Tuning a minibinder against a BP74 N-terminal domain-containing protein

The target is a BP74 N-terminal domain-containing protein from Micromonosporaceae, and the sequence used may be just one domain of it.

Target sequence: MRTTVRAVLAAMAITAGLAASATPAAAAPVEPREGYVATIEVLRGPPEPGEEVIPNEKFRVQLIERQDIKDAFEVLRSANFTKHINGEIVRTPSRYNPGYTWHLNPYNVAFYERSMEVCDGQPSFVTADWWNEPRFCPWHGKVVKMERVSR

Starting minibinder: QDIDPNRYGDLRLDANPAAARLFDEFLAEVPPDSSEDDALAAFRRFSQRIDEELYGRRGRRAA

Computed backbone of the complex, before any changes:
């Protein structure tokens, strides 16, 4: 019976700790953030008359941080996508960016409204041996899909 | 145009616990199978809650 008082205090402290975790379901951000992938279409300007029409290239980026997920939904919501992705290039394949030998680092990627960097480029350029920049920031990168990755 | 809306659009969730909570409520409204239209509608509601709860009735831009 001497443990009742201590058990109550310890239980309240543990309960307070459990209560502090009362938002894990709303925060299920571990699952949704880890599982969120944005598909980005890099738009080209309209071709000049007689110019070959080249299909827009796409790539995917894993988004883990809540801020990046929020910004991606803002771009998906906005037709003029006033924010542009900018991420550190990791030169290894990722299952979240299939078809490329590289991916953007999900822990070092963000959306920026304006950039003074040269943000032209296509995903195929990043693959090329001559691409020496450590970051990729396609100026006209439109977020066209947000999806949970089932794997 | 974009300065005032963009300033509030750059709301940092890691610096604003109320905004982070509202964002987590938004995520709970958008299960993995939601259509993009439903997700965008839910995100618009989140944005309205941000304006109302953090920036007042008119928002700071309107003041």
């Amino acid at each position: 019976m001497r443990t009742t008082v201590r058990a109550v205090l310890a239980a309240m402290a543990i309960t307070a700790g459990l209560a502090a975790s009362a938002t894990p379901a709303a925060a299920a951000p571990v699952e949704p953030r880890e599982g969120y992938v944005a598909t980005i279409e890099v738009l080209r300007g309209p071709p000049e008359p007689g110019e070959e029409v080249i299909p827009n290239e796409k790539f995917r980026v894993q988004l883990i941080e809540r801020q990046d997920i929020k910004d991606a939904f803002e771009v998906l919501r906005s037709a003029n996508f006033t924010k542009h992705i900018n991420g550190e290039i990791v030169r290894t394949p990722s299952r979240y960016n299939p078809g490329y030998t590289w991916h953007l680092n999900p822990y070092n990627v963000a959306f920026y409204e304006r950039s003074m960097e040269v943000c032209d480029g296509q995903p195929s350029f990043v693959t090329a041996d001559w691409w020496n920049e450590p970051r990729f920031c396609p100026w006209h990168g439109k977020v066209v899909k947000m999806e949970r990755v089932s794997r | 145009q974009d300065i005032d809306p963009n300033r509030y659009g750059d709301l940092r969730l890691d610096a604003n616990p109320a905004a982070a909570r509202l964002f987590d409520e938004f995520l709970a409204e958008v299960p993995p199978d939601s259509s993009e239209d439903d997700a965008l509608a839910a995100f618009r509601r989140f944005s309205q809650r941000i304006d109302e709860e953090l920036y007042g009735r008119r928002g700071r831009r309107a003041a």

The site centers on a helical stretch of the target bearing R66, Q67, I69, K70, F73, E74, L76 and R77, with a loop and strand residues Y36 and R148 nearby. The binder faces it with an N-terminal loop, two helices and their connecting loop. The binder has 63 residues, so higher numbers belong to the target, as does Y36; all other residues named are the binder's.

Nothing here is measured: every structure and outcome is a computed prediction. Each trial edits the running best and is compared with it.

Trial 1, G9A+D10H+A39T+R44N, is predicted to improve binding. In the N-terminal loop, D10H removes a negative charge near the target's E113, plausibly easing repulsion, while A9 loses the backbone hydrogen bond G9 made to K83. In helix 2, T39 rests against F73 as alanine did, and N44 hydrogen-bonds to R77, where arginine had no lasting contact and would have brought a like charge. The binder also shifts, bringing D2 to Y112, S115 and M116 and breaking L11's backbone bond to Q67. No edit can be credited alone, and all four carry forward.

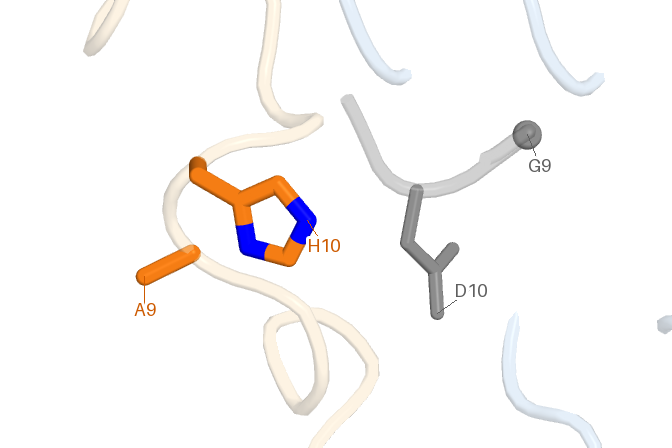
G9A and D10H, with the old binder overlaid on the new pose and no target residue near enough to draw; close-ups show old side chains in gray, new ones in orange and target residues in blue. Each close-up shows one of several predicted models, with close polar atoms joined by dashes; the text counts only contacts that most of the models share.

Trial 2, Y8F+L11V, outperforms the running best in silico. Both edits lie in the N-terminal loop. Y8 had no stable contact, but F8, lacking the hydroxyl, lies against K70 and E74, and L11 only grazed Q67. Both new residues hydrogen-bond to K70 through their backbones. The pose moves again: D2 loses its new partners, A9 bonds to K83, H10 bonds to E113, and L13 settles against Q67. The loop seems better seated, and this becomes the running best.

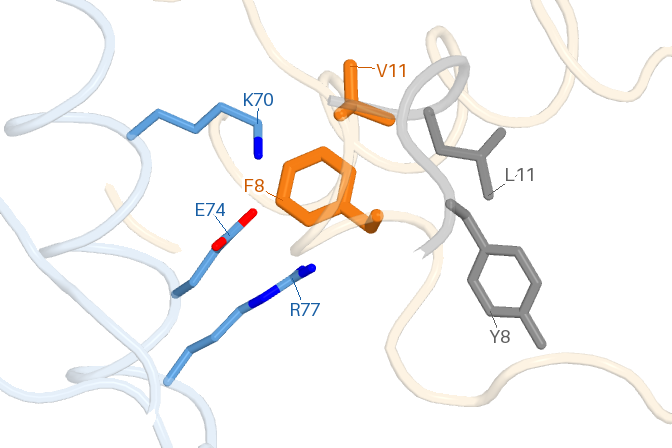
Y8F and L11V beside the target's K70, E74 and R77, with the old binder overlaid on the new pose.

In trial 3, D14K+F43H is expected to reduce affinity sharply. The variant cannot be placed reliably, so only the old contacts offer clues. Loop residue D14 just brushed Q67, but F43 in helix 2 covered K70, F73, E74 and R77. A smaller, polar histidine may be a poor match for F73 and the hydrocarbon stems of those charged residues, and K14 adds positive charge near an already basic site.

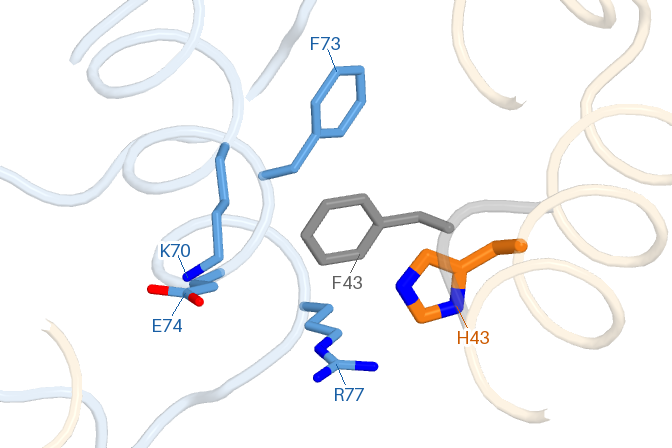
F43H overlaid on the earlier pose, with the target's K70, F73, E74 and R77.

Trial 4 tries F8A+F43N, which is predicted to be severely damaging. No dependable binding mode emerges. The edits remove the loop's ring from K70 and E74 and the helix 2 ring from its broad patch, and the small replacements probably leave much of that surface uncovered.

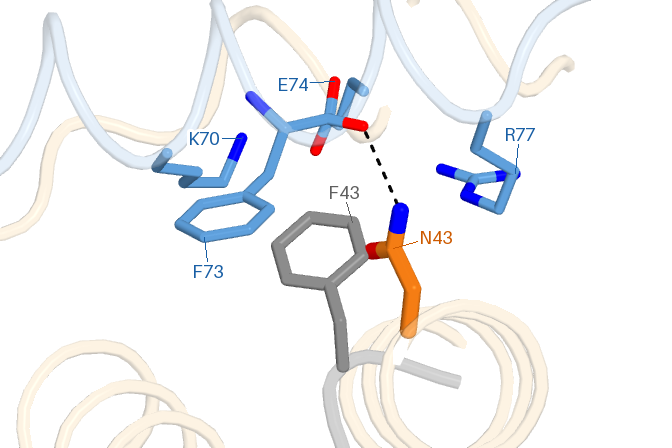
F43N with the target's K70, F73, E74 and R77.

F8Y+F26K+T39I+N44Q, trial 5, underperforms badly in silico, with no convincing pose. F26 in helix 1 and T39 in helix 2 both touched F73; lysine brings a charge to that nonpolar contact, and isoleucine adds bulk. Glutamine lengthens the side chain that bonded to R77, and F8Y restores the hydroxyl near K70 and E74. Earlier designs docked with Y8, so it is unlikely to be the whole explanation.

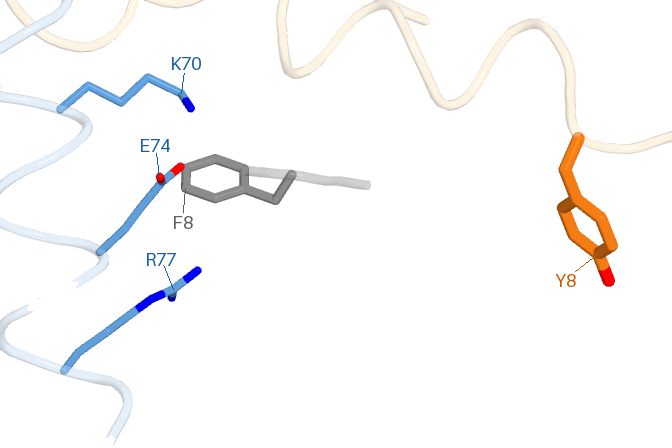
F8Y overlaid on the earlier pose, near the target's K70, E74 and R77.

With D24S+S47E, trial 6 is predicted to impair binding greatly. D24 in helix 1 formed a salt bridge with R66, which neutral serine cannot keep. S47 in helix 2 hydrogen-bonded to R77, and although glutamate might seem a natural partner for arginine, the variant finds no reliable placement. The lost salt bridge is a plausible cause, but it is not tested alone.

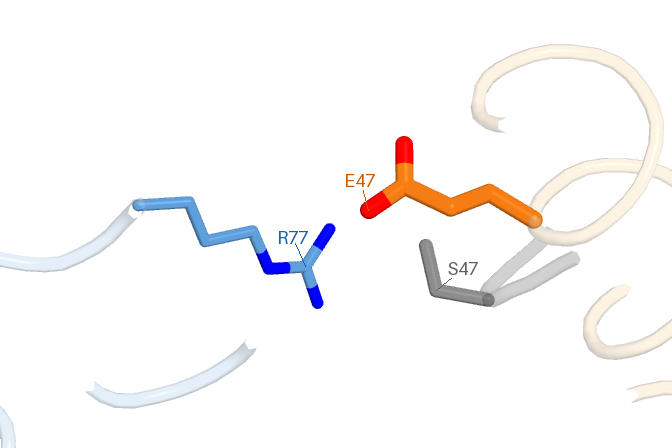
S47E overlaid on the earlier pose, beside the target's R77.

Trial 7 combines F8Y+V11I+F23W+F26I and is expected to reduce affinity substantially. The complex no longer resolves clearly. In helix 1, F23 nestled among R66, I69 and K70, where tryptophan may be too large, and F26I removes a ring from F73. The loop edits enlarge the residues whose backbones held K70. Even a set of largely nonpolar substitutions can evidently fit poorly.

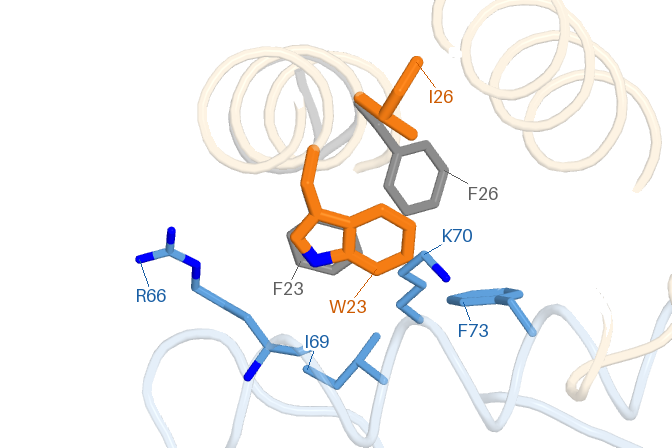
F23W and F26I overlaid on the earlier pose, with the target's R66, I69, K70 and F73.

For trial 8, F8Y+A9L+V11E+V30I, the predicted effect is heavily damaging, and the binder's position becomes uncertain. All four are loop residues that bonded through their backbones: F8 and V11 to K70, A9 to K83, and V30 to R148. New side chains could in principle keep such bonds, so added bulk or charge may be disturbing how the loops lie.

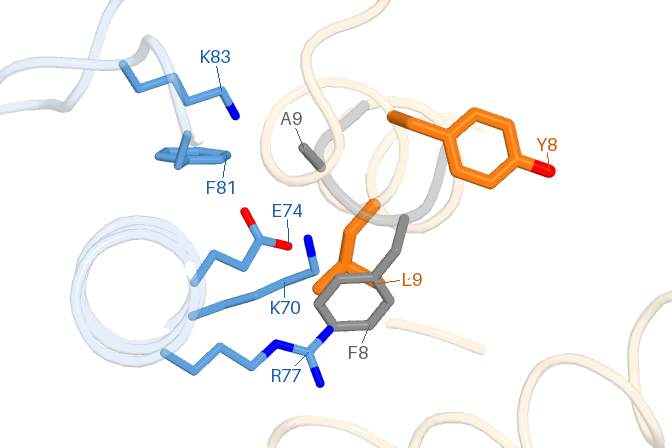
A9L and F8Y overlaid on the earlier pose, with the target's K70, E74, R77, F81 and K83.

Trial 9, F8Y+L13R+L27F+N44Q, falls far below the running best in silico and gives no trustworthy pose. Loop residue L13 leaned on R66, Q67 and K70 and bonded to Q67 through its backbone, so arginine here would put positive charge among basic neighbors. L27 in helix 1 only skimmed Y36 and R148. The recurring F8Y and N44Q, which alter residues contacting K70 and R77, may also contribute.

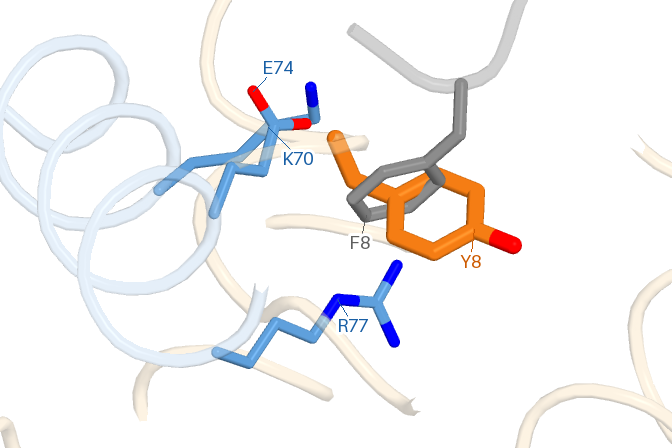
F8Y overlaid on the earlier pose, beside the target's K70, E74 and R77.

P32K+F46Y, in trial 10, is predicted to impair binding markedly. In the connecting loop, P32 lay against R148, whereas K32 touches and hydrogen-bonds to S150. In helix 2, F46 contacted K70, but Y46 has no lasting partner. The binder shifts, L27 meets Y36, and F8 loses its hold on K70 and E74. The peripheral gains apparently cannot offset losses at the center.

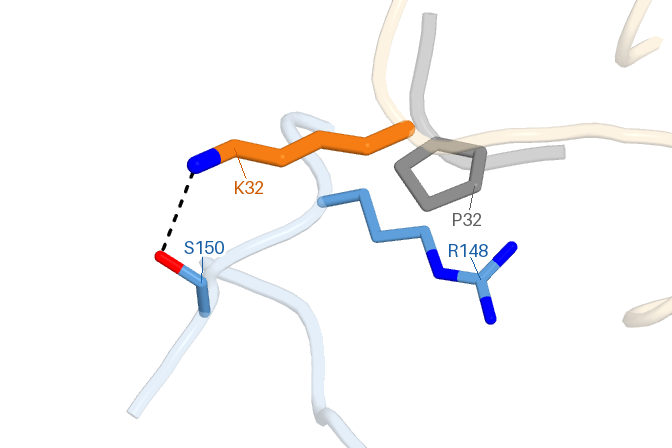
P32K with the target's R148 and S150.

Trial 11 makes R12I+F23Y and is expected to reduce affinity steeply, leaving no credible complex. Loop residue R12 lay along Q67, which a short, branched isoleucine may not reach. Tyrosine adds a hydroxyl where F23 met R66, I69 and K70, a spot that may lack room or a partner for it.

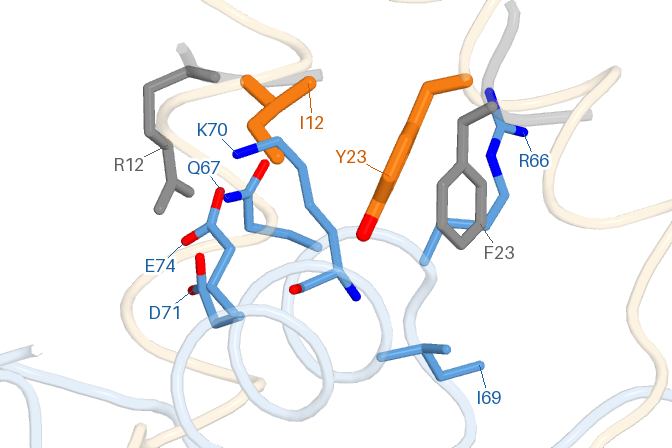
F23Y and R12I overlaid on the earlier pose, with the target's R66, Q67, I69, K70, D71 and E74.

Trial 12 makes A20S+S47L and is expected to enhance affinity. In helix 1, A20 was only lightly in contact with R66, while S20 hydrogen-bonds to it through both hydroxyl and backbone. In helix 2, L47 gives up serine's bond to R77 and merely brushes it. Elsewhere P5 settles against E74, R77 and S78, while F8's ring leaves K70 and E74 and F43 leaves K70. The firmer grip on R66 and the P5 contacts may outweigh these losses. Both edits join the running best.

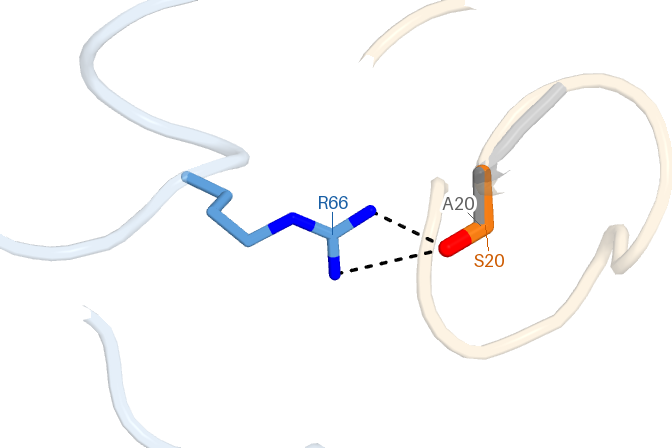
A20S beside the target's R66, with the old binder overlaid on the new pose.

In trial 13, V11A+F23L is predicted to be very damaging. The binder has no well-defined placement. Alanine trims the loop residue whose backbone bonded to K70, and leucine replaces the flat ring against R66, I69 and K70. Alongside the tryptophan and tyrosine variants, this suggests a need for phenylalanine's particular shape, though position 23 never changes alone.

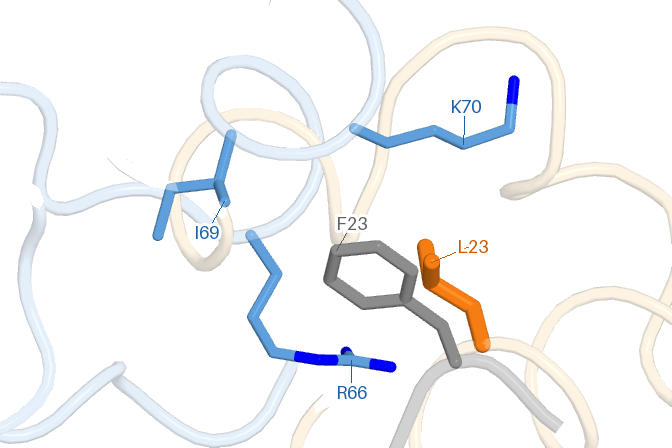
F23L overlaid on the earlier pose, with the target's R66, I69 and K70.

F23E+F43Y, trial 14, underperforms by a wide margin in silico, again without a reliable pose. Glutamate could complement R66 and K70, but it sacrifices the nonpolar surface F23 offered them and I69. Tyrosine meanwhile adds a polar tip where F43 met F73, E74 and R77.

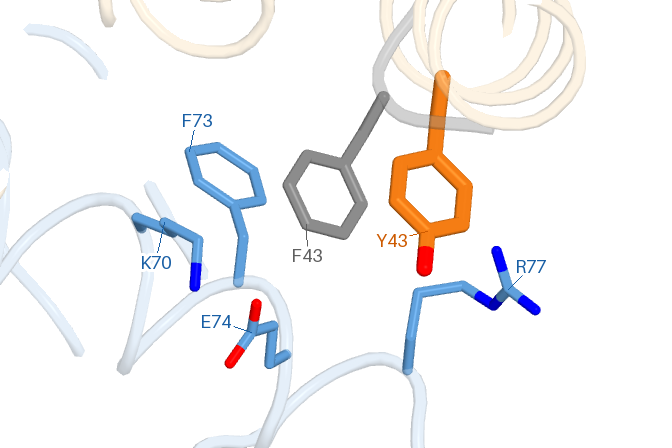
F43Y overlaid on the earlier pose, with the target's K70, F73, E74 and R77.

Trial 15, A9L+V11E+P32A+N44R, is predicted to impair binding severely, and no clear docking remains. The first two edits again add bulk and charge to the loop bonded to K83 and K70. P32A removes the ring that touched R148, and N44R replaces a hydrogen-bonding partner of R77 with a potentially repelling charge.

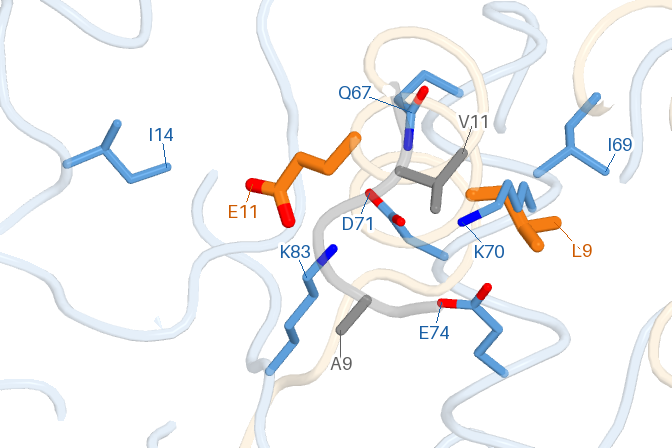
A9L and V11E overlaid on the earlier pose, with target residues including Q67, K70, E74 and K83.

In trial 16, R12L+V30T+P31D+F43Y is expected to reduce affinity considerably. L12 keeps only a faint touch on Q67, and Y43 retains F73 and R77 but loses E74. In the connecting loop, T30 keeps the backbone bond to R148 and adds side-chain bonds to Y36 and R148, D31 stays as marginal to R148 as proline was, and P32 gains S150. However, P5 leaves S78, and N6 loses hydrogen bonds to S78 and N80. As in trial 10, gains around the strands seem not to repay losses elsewhere.

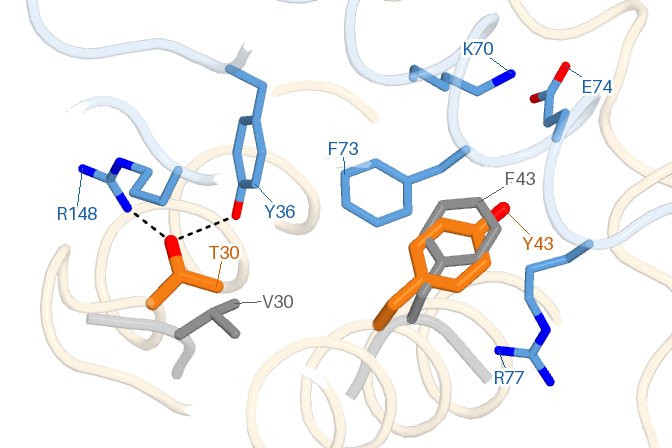
F43Y and V30T with the target's Y36, K70, F73, E74, R77 and R148.

The best design overall comes from trial 12 and carries Y8F+G9A+D10H+L11V+A20S+A39T+R44N+S47L. It is predicted to bind far better than the start, with a confidently modelled interface.

Final sequence: QDIDPNRFAHVRLDANPAASRLFDEFLAEVPPDSSEDDTLAAFNRFLQRIDEELYGRRGRRAA

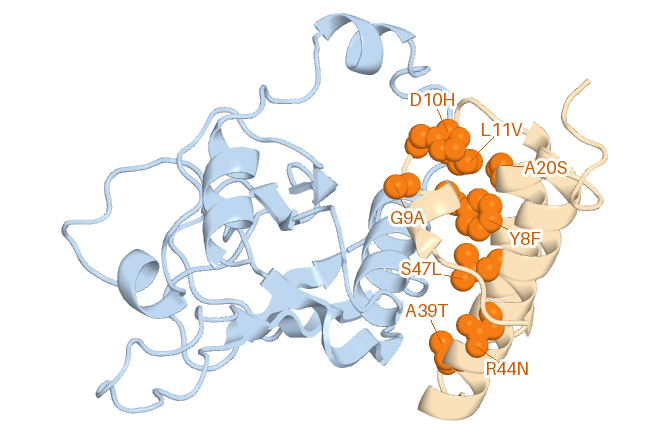
The final complex, with the target in pale blue, the binder in pale orange and side chains that differ from the start as orange spheres.

The predictions favor nonpolar cover along the target's helical stretch: L13 and F23 around R66 and K70, F26 and T39 against F73, and F43 across F73, E74 and R77. Around this core they favor small polar or acidic partners for the arginines, with S20 and D24 at R66, and N44 and a D2 salt bridge at R77. The N-terminal loop does best with F8, A9 and V11 presenting their backbones to K70 and K83, R12 along Q67, and P5 and N6 near S78. L27, V30 and P32 hold R148 at the edge.

Since every trial combines edits, the cautions are inferences. The predictions argue against replacing F23 or F43, even with similar residues, against bulk or charge at positions 9 and 11, against new positive charge near the target's basic residues, and against trading central contacts for extra hydrogen bonds at the rim.